Q: The target is an RNA-binding S4 domain-containing protein from Hyphomicrobiales.

Target sequence: MAASARAKRPTPIRLSPSSPRSSNSLKTPSSASALRDPLDSQRVDKWLWHARVVRTRSAATALAAAGYVRVNGTRVAAGQAVRRGDVVTVALDRSVRVMAVQDFSERRGDSTRARGLYRAVRA

Starting minibinder: EEERERLLDEGFEFFSFLFRNSKGAIDSPDFDYAMNFLAAYAAGRKEEFEKYAKIVEERKEKYKSRGLYAFFRQ

The predicted pose of the binder on its target:
Amino acid sequence: MAASARAKRPTPIRLSPSSPRSSNSLKTPSSASALRDPLDSQRVDKWLWHARVVRTRSAATALAAAGYVRVNGTRVAAGQAVRRGDVVTVALDRSVRVMAVQDFSERRGDSTRARGLYRAVRA
Amino acid sequence: EEERERLLDEGFEFFSFLFRNSKGAIDSPDFDYAMNFLAAYAAGRKEEFEKYAKIVEERKEKYKSRGLYAFFRQ
Repeated sequence: MAASARAKRPTPIRLSPSSPRSSNSLKTPSSASALRDPLDSQRVDKWLWHARVVRTRSAATALAAAGYVRVNGTRVAAGQAVRRGDVVTVALDRSVRVMAVQDFSERRGDSTRARGLYRAVRA
Repeated sequence: EEERERLLDEGFEFFSFLFRNSKGAIDSPDFDYAMNFLAAYAAGRKEEFEKYAKIVEERKEKYKSRGLYAFFRQ
């Protein structure tokens, strides 16, 4: 009982429910985005844009259409979903970006956040 | 280990060569081999990585023998 006397105090820590990464609707079916799952998968074109591999989402789409984007070695369409552990490779700038997917984000962040979405093989 | 890292270096170099000389046509089997090689490494798939390492080596040799030695002359 006395040890729990501060049970109320943990509640104030709940002031920012957003700290756990999100409001309350990570995948609420409230939109046409029902095809996306920010915790399990994400379209590769959106993921590449969030990972800052490309400056725009349409650039990711163009790369995929040209065969420059592969998932686990296989060419994919821009709408192909990727999951954690997949390896995305992008032929870009006369080289290749090799990235194991680690995470997804609901919005595009800065460079530091973008690097958190994958583990690179070589920089 | 160090042997795998050396093979990885060769894989990246092979990919760069293909990309430089493909003029944007990257649907060839050689690109598939290079990309599968790199993907297998990134995924930690040892057997698959070693399989593709052999294939990449064989394809590099064919480029050397076909007068595309500019690929390796430096």

All structures and binding effects here are computed predictions, not laboratory measurements.

What does F15H do? The binder's F15, in helix 1, packs against target A91, S95 and V96.

A: The modelled interaction gets weaker. Histidine keeps only V96, and its smaller, more polar ring probably covers this patch less well.

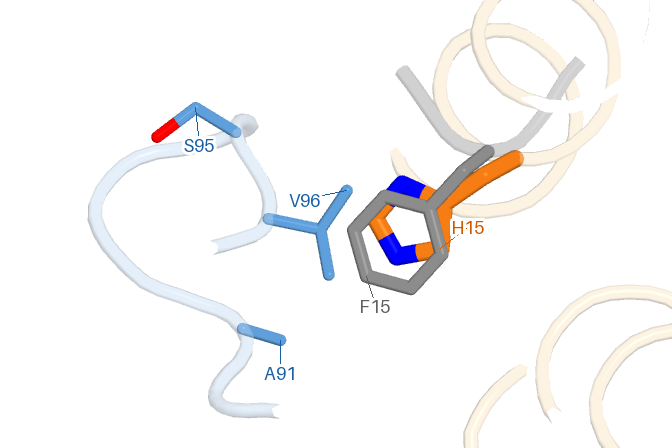
F15H beside target A91, S95 and V96, with the old side chain gray, the new one orange and the target blue. Each close-up shows one of several predicted models, with close polar atoms joined by dashes; the text follows the consensus of the predictions, so the two can differ.

Q: What about G24R? This binder loop glycine makes a backbone hydrogen bond to target Y68.

A: It strengthens the modelled interaction, and this mutant becomes the best design so far. The arginine has no lasting contact, but binder F31 now meets target R70, and binder A42 gains a backbone hydrogen bond to target R119. The benefit may be indirect, through a shift in the loop.

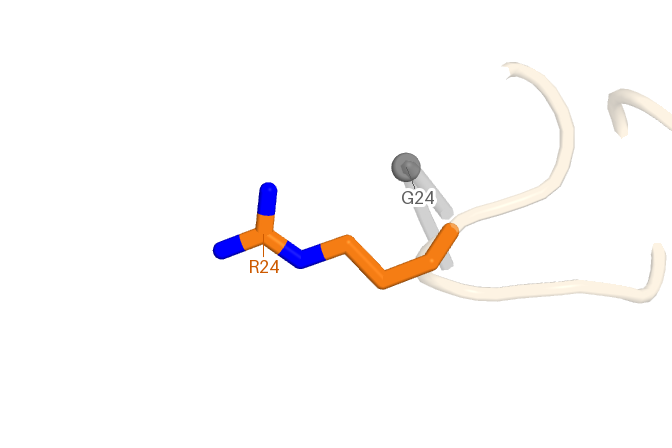
G24R, with the old binder overlaid on the new pose and no target residue near enough to draw.

Q: With R24 in place, how does F15H fare? The phenylalanine still touches target A91, S95 and V96.

A: Again the modelled interaction weakens. Histidine reaches S95 and V96 but misses A91, suggesting poorer nonpolar coverage.

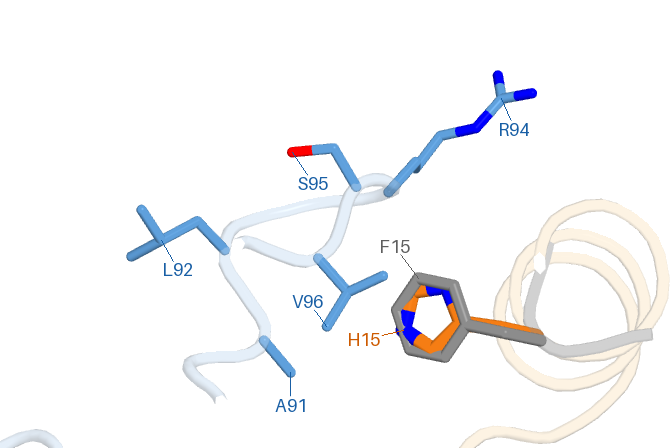
F15H with target A91, L92, R94, S95 and V96.

Q: Binder F31, in helix 2, rests on target R70. What happens with F31M?

A: The modelled interaction is essentially unchanged, so F31 stays. Methionine only grazes R70, and binder I26 loses target G67, apparently at little cost.

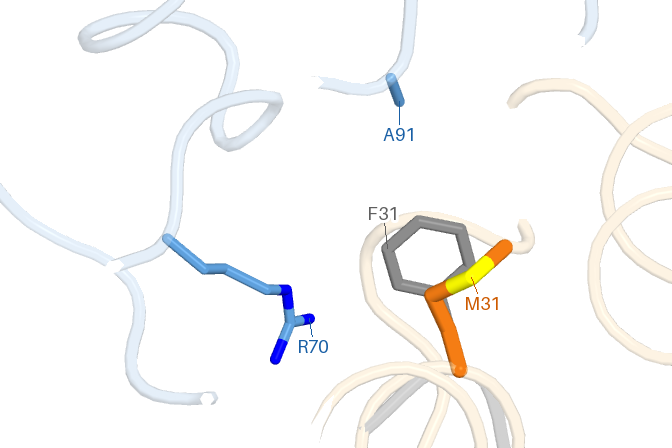
F31M with target R70 and A91.

Q: And M35R, where the binder's helix 2 methionine lies against target R70 and V96?

A: The modelled interaction gets much weaker, with no reliable placement of the binder. A positive charge next to R70 and a nonpolar valine is probably a poor match.

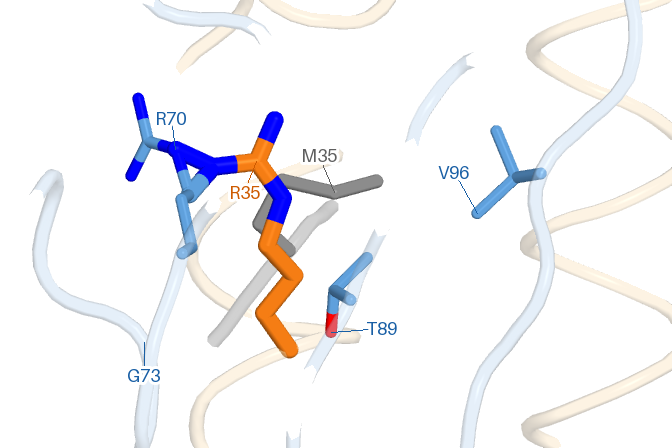
M35R with target R70, G73, T89 and V96.

Q: How about F15Y/I26V/K46E/A70E? Binder F15 covers target A91, S95 and V96, and loop residue I26 touches target G67 and Y68. Binder K46 and A70, in helices 3 and 4, have no steady contacts.

A: The modelled interaction holds about level, and the swaps are not kept. Tyrosine retains the packing and hydrogen-bonds to the backbone of target L92 and S95. Valine also retains its packing, with a backbone hydrogen bond to target R70, while neither glutamate engages. Binder F31 gains target A91, but binder A42 loses its bond to target R119, so gains and losses may cancel.

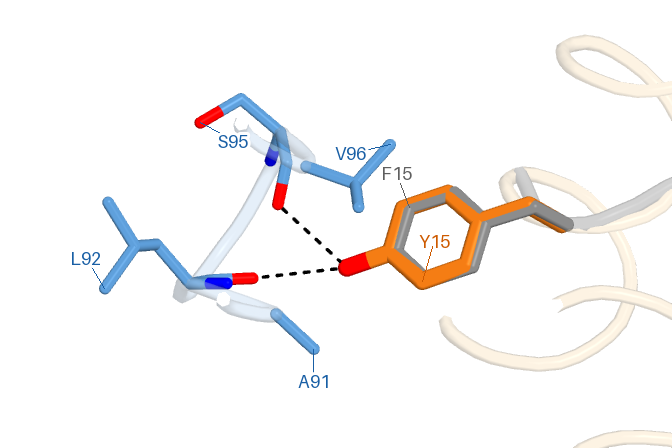
F15Y with target A91, L92, S95 and V96, the old binder overlaid on the new pose.

Q: In helix 2, binder A42 touches target V87 and bonds through the backbone to R119. What does A42I do?

A: It weakens the modelled interaction sharply. Isoleucine keeps those contacts and adds packing on target V98, M99, A100, R119, A120 and V121, while binder A39 loses target N72. Extra contacts need not mean a better fit: the branched side chain may wedge the helix away.

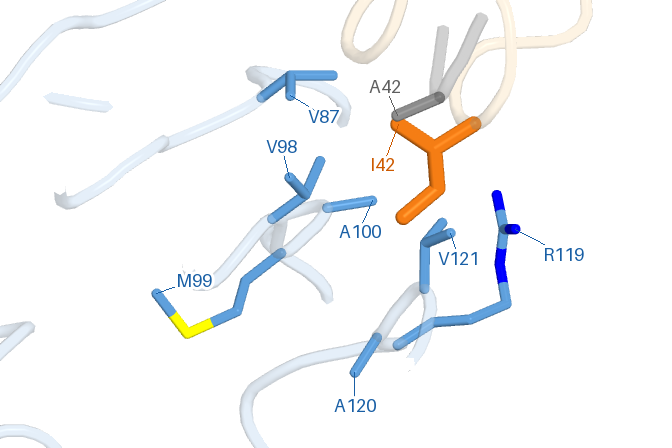
A42I with target V87, V98, M99, A100, R119, A120 and V121.

Q: What of L8K/D9E/F12M/F15M in helix 1? Binder L8 packs on target V121 and R122, and D9 forms a salt bridge with R122. Binder F12 covers target V96, V98, V121 and R122, and F15 covers A91, S95 and V96.

A: The modelled interaction becomes far weaker, and the binder's position is uncertain. Losing the aromatic rings and bringing lysine near R122 could both hurt, but no single swap can be blamed.

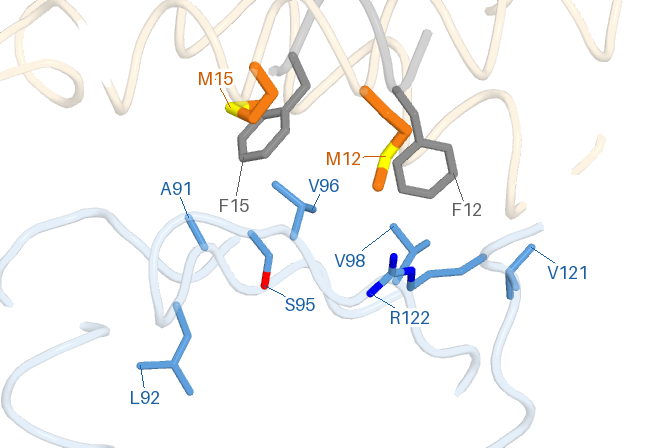
F12M and F15M with target A91, L92, S95, V96, V98, V121 and R122.

Q: What if binder F31, lying on target R70, is swapped by F31Y?

A: The modelled interaction gets stronger, making this the best design so far. Tyrosine packs on the same arginine. Its electron-rich ring may suit that positive side chain, though no new contact explains the gain.

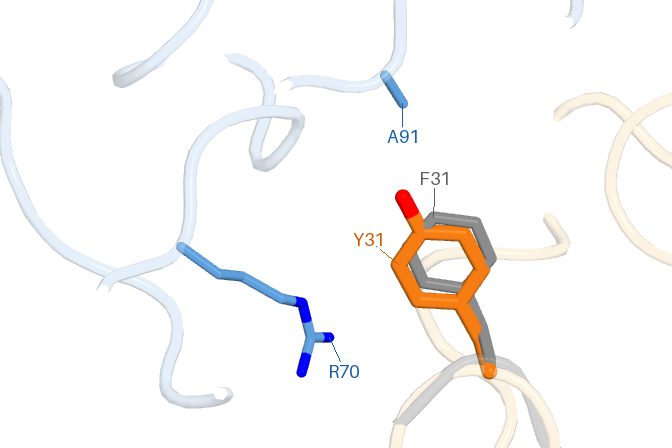
F31Y with target R70 and A91.

Q: Binder L38, in helix 2, sits against target V98. How does L38K fare?

A: The modelled interaction is much weaker, and no dependable pose emerges. Lysine would probably bury a charge against the target's nonpolar strand.

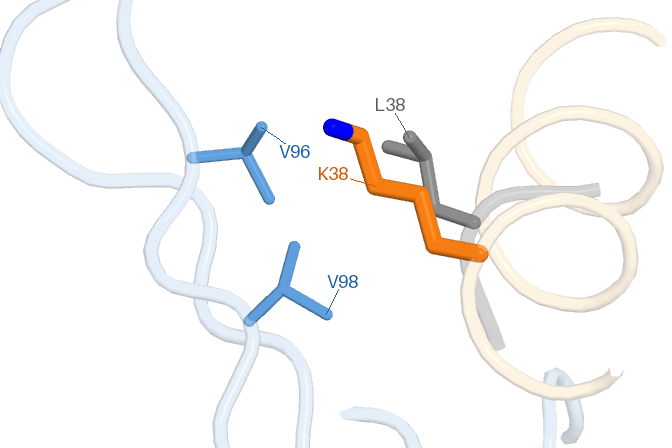
L38K with target V96 and V98, the mutant overlaid on the earlier pose.

Q: And E5Q/F12Y/L38K/A43G? Binder E5, in helix 1, has a salt bridge to target R122, and F12 covers V96, V98, V121 and R122. Binder L38 touches target V98, and A43 brushes V87.

A: This too leaves the modelled interaction far weaker, without a trustworthy pose. L38K does that alone, so the mutant says little about the other swaps.

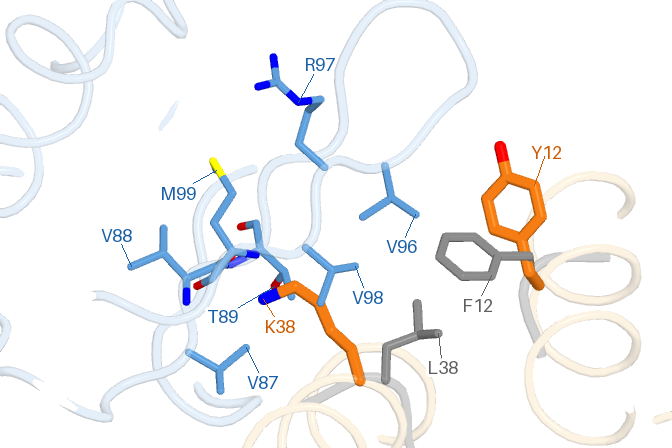
F12Y and L38K with target V87, V88, T89, V96, R97, V98 and M99, the mutant overlaid on the earlier pose.

Q: What about F15Y/D32E/M35G/A39P? Binder F15 contacts target A91, S95 and V96. In helix 2, D32 forms a salt bridge with target R70, M35 packs on R70 and V96, and A39 meets N72 and V87.

A: The modelled interaction weakens greatly, and the binder cannot be placed with confidence. Glycine and proline both tend to destabilize helices, so helix 2 may be disrupted, although the swaps are not separated.

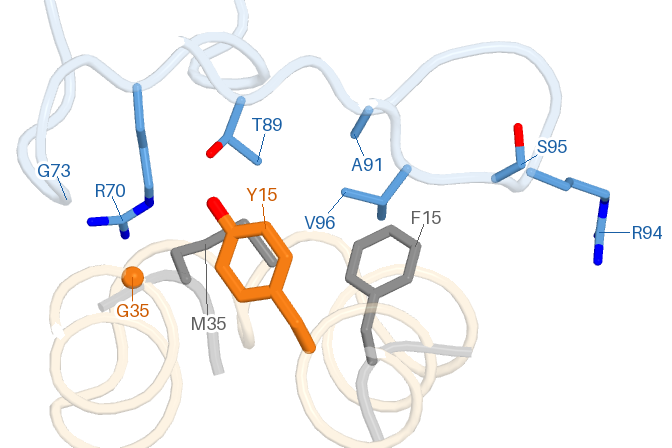
F15Y and M35G with target R70, G73, T89, A91, R94, S95 and V96.

Q: With Y31 present, what does F15H do? Binder F15 has the same target partners, A91, S95 and V96.

A: The modelled interaction weakens here as well. Histidine again misses A91, which may be part of the cost. Binder F19 moves from target R94 to Y68, and binder R20 comes close to the like charge of R94.

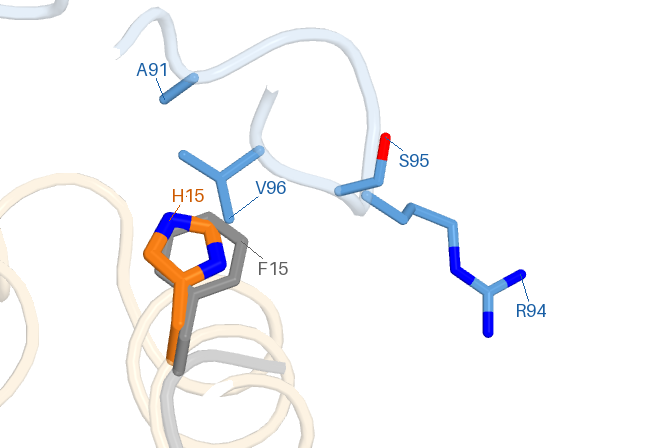
F15H with target A91, R94, S95 and V96.

Q: Binder N36, in helix 2, packs against target G73. What happens with N36D?

A: A much weaker modelled interaction results, with no well-defined pose. Aspartate is about the same size, so its charge may be unwelcome beside this target loop, but that is an inference.

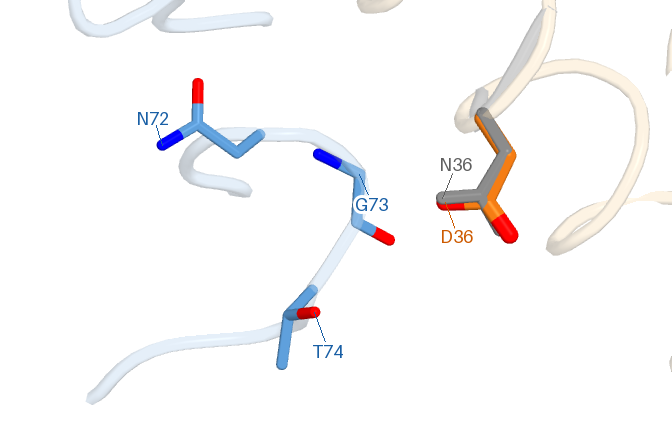
N36D with target N72, G73 and T74, the mutant overlaid on the earlier pose.

Q: How does E5P/L8Y/K23R/I26V fare? Binder E5 pairs with target R122, and L8 touches V121 and R122. In the binder's loop, K23 skims target Y68, while I26 packs on G67 and Y68 and bonds through the backbone to R70.

A: The modelled interaction gets far weaker. Proline and arginine make no steady contact, tyrosine keeps only R122, and valine only Y68. Binder A42 gains target V121, but binder F12 loses target V98 and V121, and binder F15 loses target A91. Helix 1 seems to be displaced. Since I26V is tolerated in an earlier combination, the helix 1 swaps are likelier suspects.

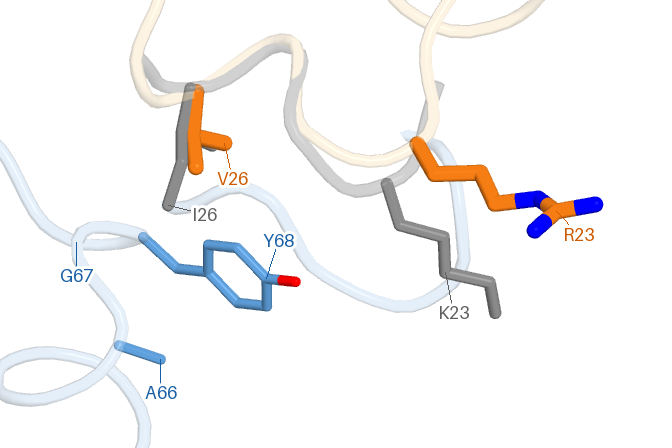
I26V and K23R with target A66, G67 and Y68.

Q: What about E5R/F15H/M35V/K46E? Binder E5 has its salt bridge to target R122, F15 covers A91, S95 and V96, and M35 touches R70 and V96. Binder K46 has no stable partner.

A: The modelled interaction gets stronger, and all these swaps are kept. Arginine only brushes R122, histidine touches just V96, and glutamate stays unengaged. Valine packs on target R70 and T89. Binder F19 gains target Y68, and binder R20 approaches the like charge of target R94. A compact valine may seat helix 2 better, but no swap is isolated, and the contacts do not explain why F15H, costly alone, is accommodated here.

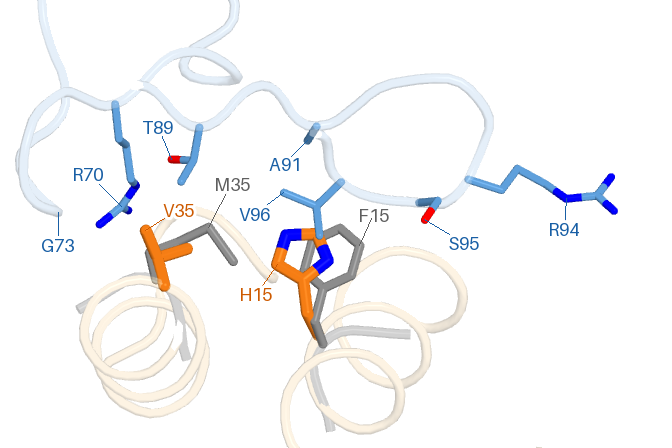
F15H and M35V with target R70, G73, T89, A91, R94, S95 and V96.

Q: Which design is best overall?

A: That last mutant, which carries E5R/F15H/G24R/F31Y/M35V/K46E relative to the start. Its modelled interaction is far stronger than the starting design's, and its interface is predicted with confidence.

Final sequence: EEERRRLLDEGFEFHSFLFRNSKRAIDSPDYDYAVNFLAAYAAGREEEFEKYAKIVEERKEKYKSRGLYAFFRQ

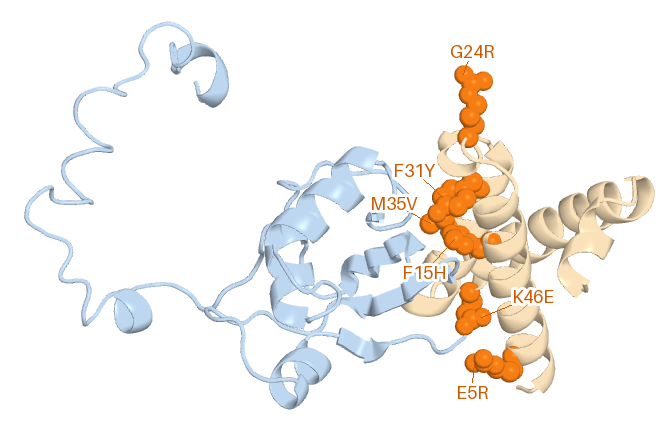
The final complex, with the target pale blue, the binder pale orange and side chains that differ from the start as orange spheres.

Q: What does this target want from a binder?

A: The predictions favor nonpolar side chains at binder L8, F12, L38 and Y41, covering the target surface formed by V96, V98 and V121. Near target V87, they favor small residues, as at binder A39 and especially A42. Around target R70, the preferred design has tyrosine at binder position 31, a salt bridge from D32 and a nonpolar residue at 35. Binder F19 and I26 cover target Y68, and binder D27 pairs with target R75, though these are not tested singly.

Arginine is favored over glycine at binder position 24, despite making no steady contact. At 15, phenylalanine beats histidine whenever that is the only swap, so histidine is supported only in the final combination.

The predictions argue against positive charge at binder positions 35 and 38, aspartate at 36 and added bulk at 42. Less certainly, because the evidence comes from combined swaps, they discourage proline or glycine within the contacting helices.